User: How does the starting minibinder sit on its target, septicolysin?

Target: MNSITLGEALNNRADLQTKIAQLITRLGDNIKVQEGDAPALSPQTLKMELFAAIDALGALIERINKTNIATDFDERRKLSEALIERENLMKKRQVVQQMIDKASENSNRYSMSEIKFISVVNVEALSKEYDQLSKLWRELDNQIQAINWRTELL

Starting design: SSKSSKEKKLAKKMKDILKALEKKSKELESSLSSDNDSSSDSSFFLLIMVSILIVIIKNYLRDNQ

Predicted structure:
């Protein structure tokens, strides 16, 4: 097939990343052998395959980035911009989760020290904010995934 | 010569760490899915580091069998 979708390219990127990790392990396993043995696979061949996979990954990433920049997400935004917004929503959700976790940890620590700590944040409001951020992230992610599968990789 | 109790305990801990790292590696592989840019790059970098650690531990266990 001479062309693939952006969605297929992203899956191919993940496959290449997995292949690279596996080649690293196989190369390491074949660097030294017991005296009198031969390696199951040539380290020089494994290194050549590994470097080829690294180069292929870089080339694929370049095409993905070009496609993200050129593709419209909506009337206002490119796909690359929508991707940044999705990432920002996830970061904000992580911050809210950390606030919830810390507020819960403090209420559980009253014990041996006789020092009492209180929460100065509203956990119920934070929980609702977490849910709203999750909803916005999911809505944006659904649209991005739909575009990924209908957009031809440049 | 016989291995000390401390050496057998260390080898057991290293095998446990190896199993945990292999589990983490599979989790990281599944997180390499179709998402973009910085989150995929972060998961890939971590997967590479975990892969290197797995090699280090395997070589230690082989060299000390």
């Amino acid at each position: 097939m001479n062309s693939i979708t952006l969605g297929e390219a992203l899956n191919n990127r993940a496959d290449l990343q997995t292949k690279i990790a596996q080649l690293i392990t196989r190369l390491g396993d074949n660097i030294k052998v017991q005296e009198g043995d031969a390696p199951a696979l040539s380290p020089q061949t494994l290194k050549m395959e590994l470097f080829a996979a690294i180069d292929a990954l870089g080339a694929l990433i370049e095409r993905i980035n070009k496609t993200n920049i050129a593709t419209d997400f909506d009337e206002r935004r490119k796909l690359s911009e929508a991707l940044i917004e999705r990432e920002n929503l996830m970061k904000k959700r992580q911050v809210v989760q950390q606030m919830i976790d810390k507020a819960s940890e403090n209420s559980n620590r009253y014990s041996m020290s006789e020092i009492k700590f209180i929460s100065v944040v509203n956990v119920e409001a934070l929980s609702k904010e977490y849910d709203q951020l999750s909803k916005l992230w999911r809505e944006l992610d659904n649209q991005i995934q739909a575009i990924n599968w209908r957009t031809e990789l440049l | 010569s016989s291995k000390s109790s401390k050496e057998k305990k260390l080898a057991k801990k290293m095998k446990d760490i190896l199993k945990a790292l292999e589990k983490k590696s599979k989790e990281l592989e599944s997180s390499l899915s179709s998402d973009n840019d910085s989150s995929s790059d972060s998961s890939f970098f971590l997967l590479i580091m975990v892969s290197i650690l797995i090699v280090i531990i395997k070589n230690y266990l082989r060299d000390n069998q």

Advisor: All structures and outcomes here are computed from models of the complex, not measured. The binder's first helix rests E29, L32 and S34 against target L10, A14, Q17 and T18, and the following loop makes mostly polar contacts. The second helix lays F44, L47, I48 and V55 along the target helix from Q17 to G28, while binder K58 and R62 reach target D29 and K32.

User: What do D35G, F44H and L47V do together?

Advisor: Binder D35 bonds with target R13, R86 and Q145, F44 contacts target Q17, I20 and L57, and L47 meets target A21. The design is a far poorer predicted binder. It has no reliable pose, and the substitutions' effects cannot be separated.

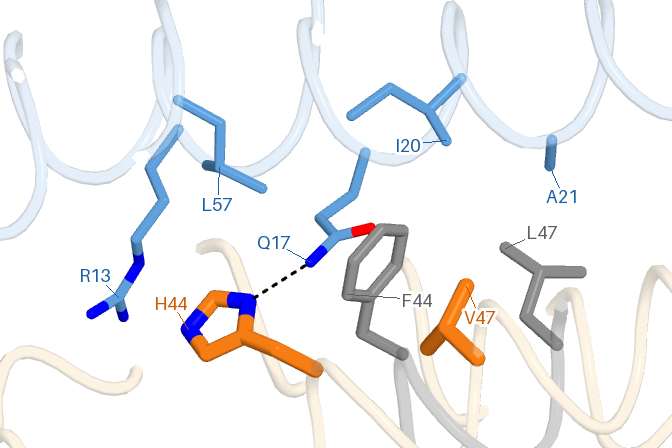
F44H and L47V near target R13, Q17, I20, A21 and L57, with old side chains gray, new ones orange and target residues blue. Each close-up shows one of several predicted models, with close polar atoms joined by dashes; the description keeps to bonds found in a majority of the models.

User: And F44N alone?

Advisor: Replacing the ring that lies against target Q17, I20 and L57 is predicted to be severely damaging. No dependable placement emerges, but a small polar amide probably covers this largely hydrophobic patch poorly.

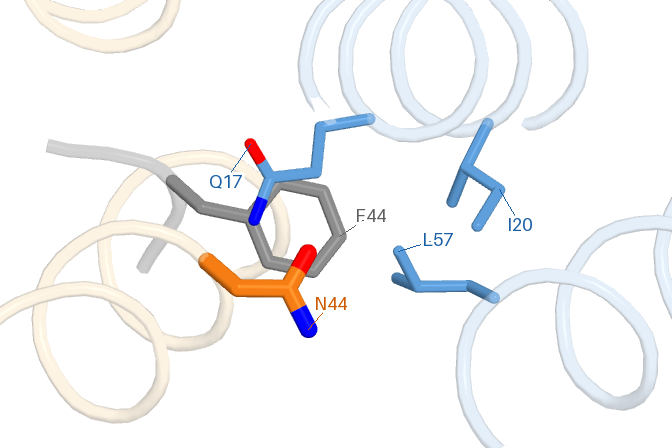
F44N beside target Q17, I20 and L57.

User: What about F44A?

Advisor: Cutting the same ring back to a methyl group is expected to reduce affinity, though less than asparagine does. The pose is uncertain, and lost packing is the likely cost.

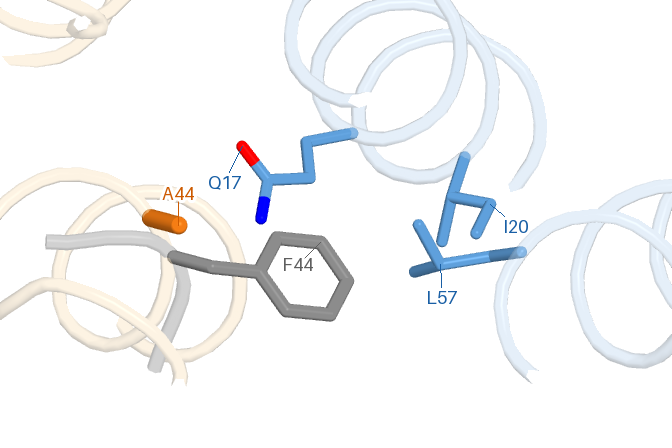
F44A with target Q17, I20 and L57.

User: How do E29L, D37N and K58Y fare?

Advisor: Binder E29 rests on target T18, D37 grazes target R13, and K58 forms a salt bridge with target D29. This design greatly underperforms in silico and has no trustworthy pose. Losing the charge pair may contribute, but that change is not isolated.

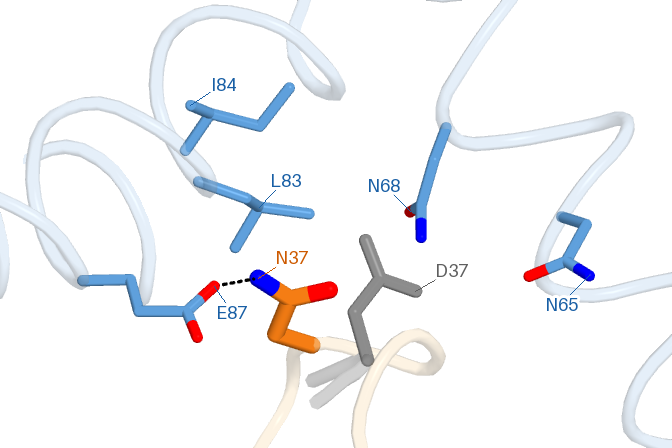
D37N with target N65, N68, L83, I84 and E87.

User: And L47V with I52F?

Advisor: Binder L47 sits on target A21, while I52 only brushes target I24. The pair is predicted to be damaging. The new contacts are unclear, so either valine's shorter reach or phenylalanine's bulk could be responsible.

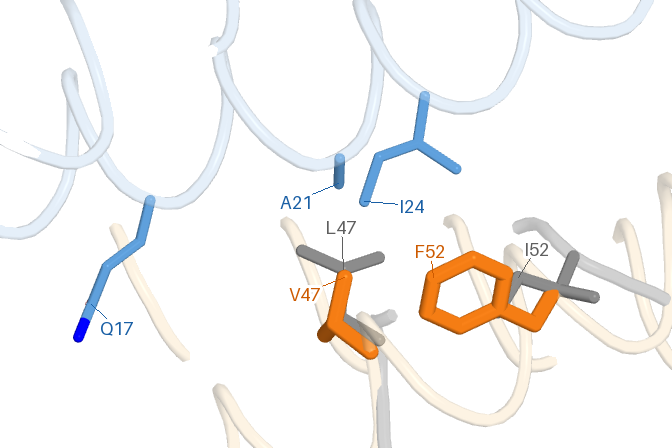
L47V and I52F near target Q17, A21 and I24.

User: What happens with E29R, N36F and L47K?

Advisor: Binder E29 and L47 touch target T18 and A21, while N36 lies against target L10 and L83 and hydrogen-bonds to target N68. The combination is expected to reduce affinity sharply. No firm pose results. A charge on the packing face or a bulky ring in the loop might be to blame.

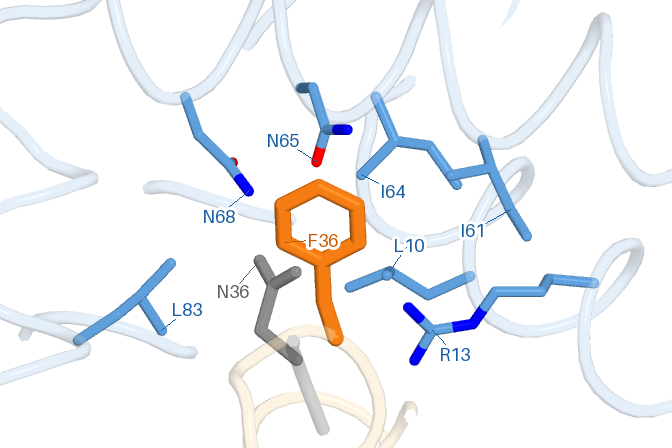
N36F among target L10, R13, N68 and L83.

User: What about F44L?

Advisor: This again replaces the ring on target Q17, I20 and L57, and gives a much poorer predicted binder, with no reliable placement. Hydrophobicity alone seems insufficient, suggesting that the patch prefers phenylalanine's broad, flat shape. The contacts do not explain why alanine loses less.

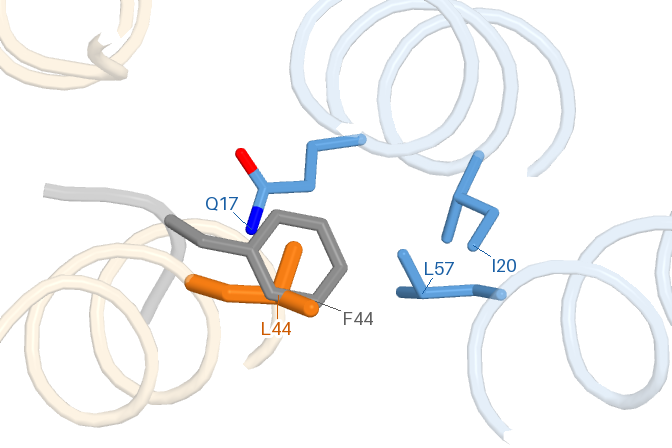
F44L beside target Q17, I20 and L57.

User: And K58R?

Advisor: Binder K58 pairs with target D29. The substitution is predicted to be advantageous, and this design replaces the start as the parent sequence. R58 keeps the salt bridge, and binder L32 gains contact with target T18. Arginine's longer reach and forked tip may engage the carboxylate more easily.

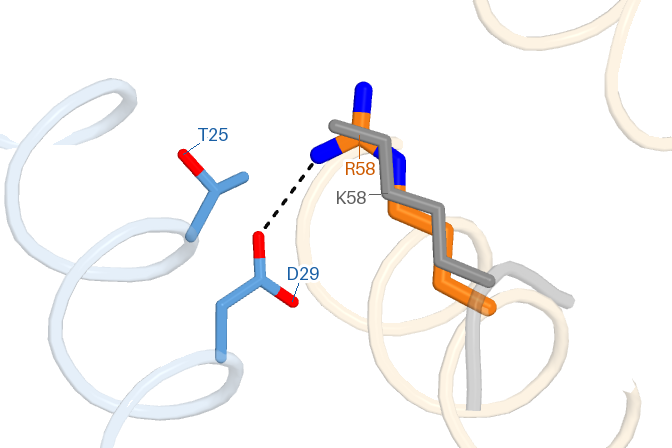
K58R near target T25 and D29.

User: What do D37G and S43I do on that parent?

Advisor: Binder D37 lightly touches target R13 and R86, and S43 has no consistent partner. The design outperforms the parent in silico, so both substitutions carry forward. G37 skims target R86 and E87, and I43 still lacks a partner. Binder L32 trades target T18 for A14, S34 loses target N11, and D35 loses its hydrogen bond to target Q145. These shifts do not explain the gain, though glycine might relax the loop or isoleucine steady the helix.

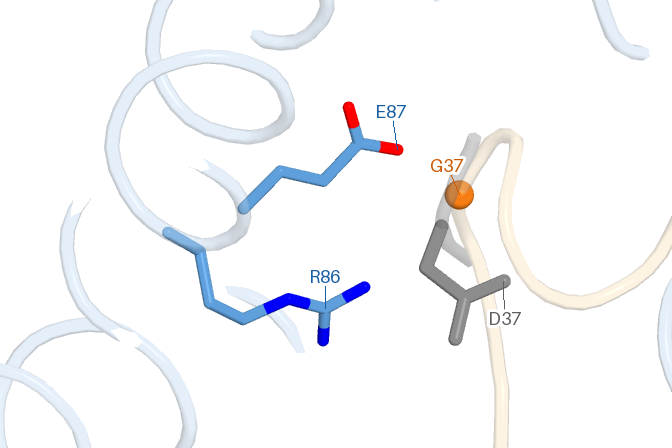
D37G near target R86 and E87.

User: How about N36G with S40T?

Advisor: Binder N36 now hydrogen-bonds to target N148 while resting on target L10 and L83, and S40 hydrogen-bonds to target R13. The pair is expected to reduce affinity. G36 makes only glancing contacts, and T40 leans on target R13 without the hydrogen bond. Either loss could matter.

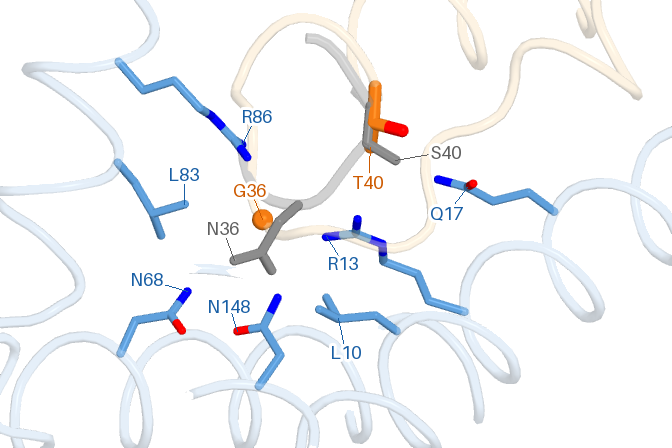
N36G and S40T with target L10, R13, N68, L83 and N148.

User: And L47F?

Advisor: Binder L47 lies against target A21, and the substitution is predicted to be highly damaging. F47 still meets A21, and binder I48 gains contact there too, so the contacts leave the drop unexplained. The ring may simply fit awkwardly between the helices.

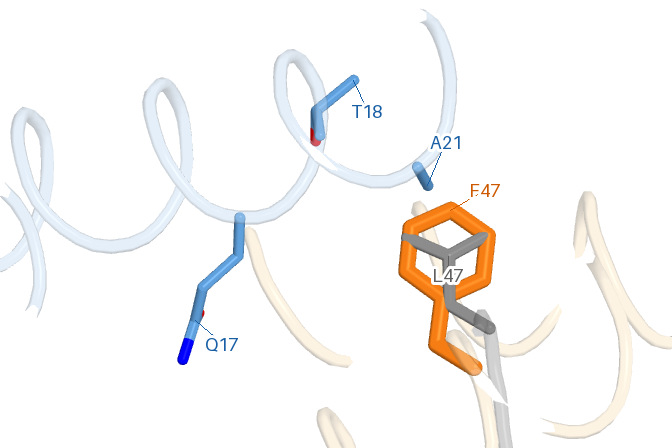
L47F beside target Q17, T18 and A21.

User: What about S40T with S51A?

Advisor: Binder S40 hydrogen-bonds to target R13, and S51 grazes target A21, I24 and T25. The design underperforms in silico. A51 keeps those faint contacts, but T40 has no stable partner and binder S38 loses its hydrogen bond to target E87, suggesting a less well anchored loop.

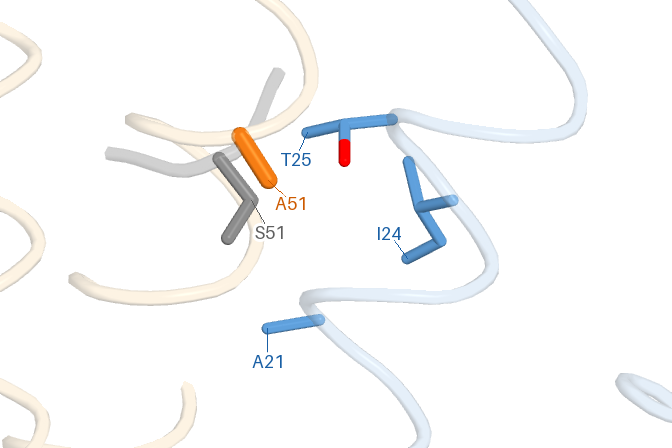
S51A near target A21, I24 and T25.

User: What does N36G do alone?

Advisor: Removing the side chain that meets target L10, L83 and N148 gives a poorer predicted binder. G36 merely brushes target L10, R13 and R86. This substitution is therefore costly even without S40T, probably through lost packing and hydrogen bonding.

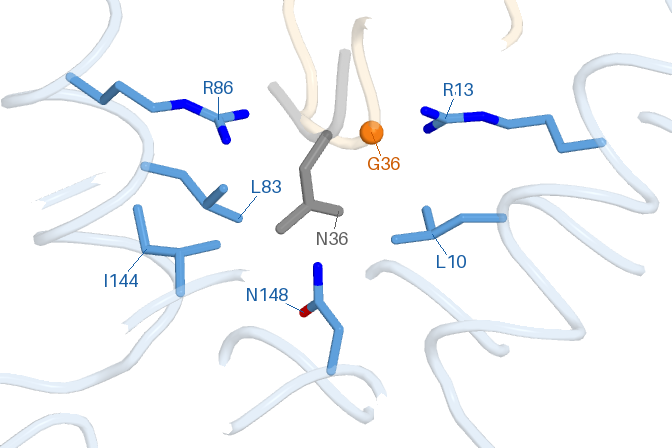
N36G with target L10, R13, L83, R86 and N148.

User: And D35S, S40T and S51A together?

Advisor: Binder D35 bonds to target R13 through backbone and forms a salt bridge with target R86. S40 also bonds to R13, and S51 skims target A21, I24 and T25. The trio is expected to enhance affinity, and all three enter the parent sequence.

S35 hydrogen-bonds to target R13 and has a backbone bond with R86, while T40 bonds to target Q17. Binder N36 leaves target L10 and L83 for R86, D141 and Q145, and S38 loses target E87. Since S40T with S51A underperforms without it, D35S makes the difference in this background. A small neutral residue may let the loop settle differently near acidic target D141, which lies close to binder D35 in the starting design.

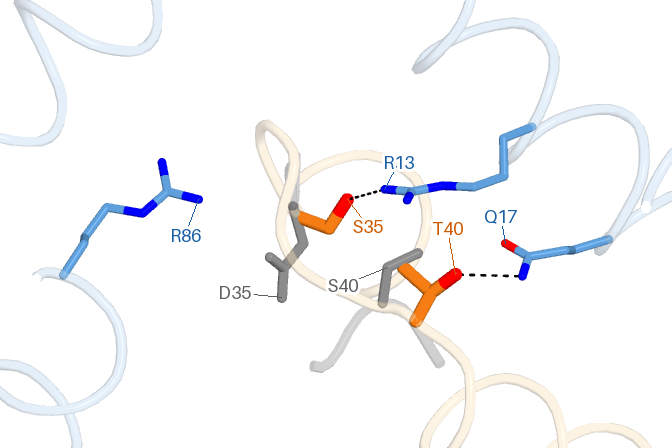
D35S and S40T with target R13, Q17 and R86.

User: How does N36G fare on this parent?

Advisor: Here binder N36 nestles against target R86 and Q145, with a backbone bond to R86 and a hydrogen bond to target D141. The design underperforms badly in silico and has no dependable pose. The larger penalty suggests that the rearranged loop relies more on this asparagine.

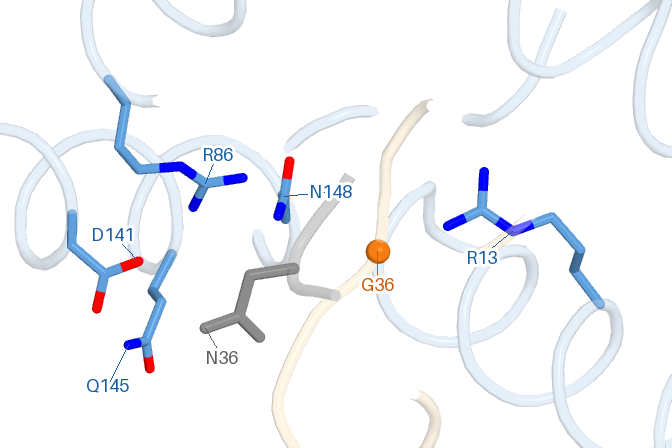
N36G laid onto the parent's pose, near target R13, R86, D141, Q145 and N148.

User: What about binder L10M and K26D?

Advisor: Both positions lie in the first helix, without steady contact with the target. The pair is predicted to be tolerated, with about the same result as the parent sequence, which is kept. Neither new residue engages the target, which probably explains the lack of effect.

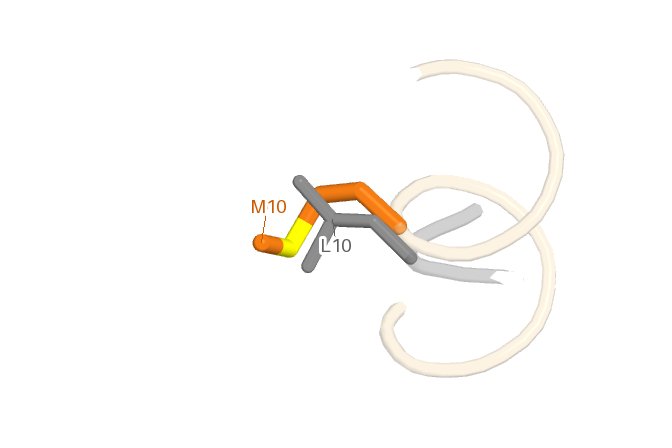
Binder L10M, with no target residue close enough to draw.

User: Which design is best overall?

Advisor: The one carrying D35S, D37G, S40T, S43I, S51A and K58R is a far better predicted binder than the start, with a confidently modelled interface.

Final design: SSKSSKEKKLAKKMKDILKALEKKSKELESSLSSSNGSSTDSIFFLLIMVAILIVIIRNYLRDNQ

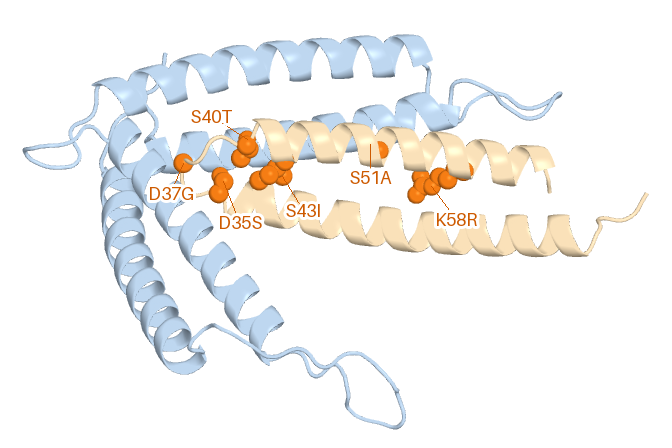
The whole final complex, with the target pale blue, the binder pale orange and side chains that differ from the start as orange spheres.

User: What does this target want from a binder?

Advisor: The predictions favor a hydrophobic helix face with polar anchors at both ends. On the binder, that means phenylalanine at 44 against target Q17, I20 and L57, leucine at 47 on target A21, and arginine at 58 opposite target D29. Binder L32, I48 and V55 add packing and R62 bonds to the backbone of target K32, though alternatives there are untested.

In the binder's loop, they favor neutral hydrogen-bonding residues: S35, in combination with T40 and the helix's A51, and N36 against target R86, D141 and Q145. G37 and I43 are supported only as a pair. They argue against glycine at 36, phenylalanine at 47, and shrinking F44, even to another hydrophobic residue.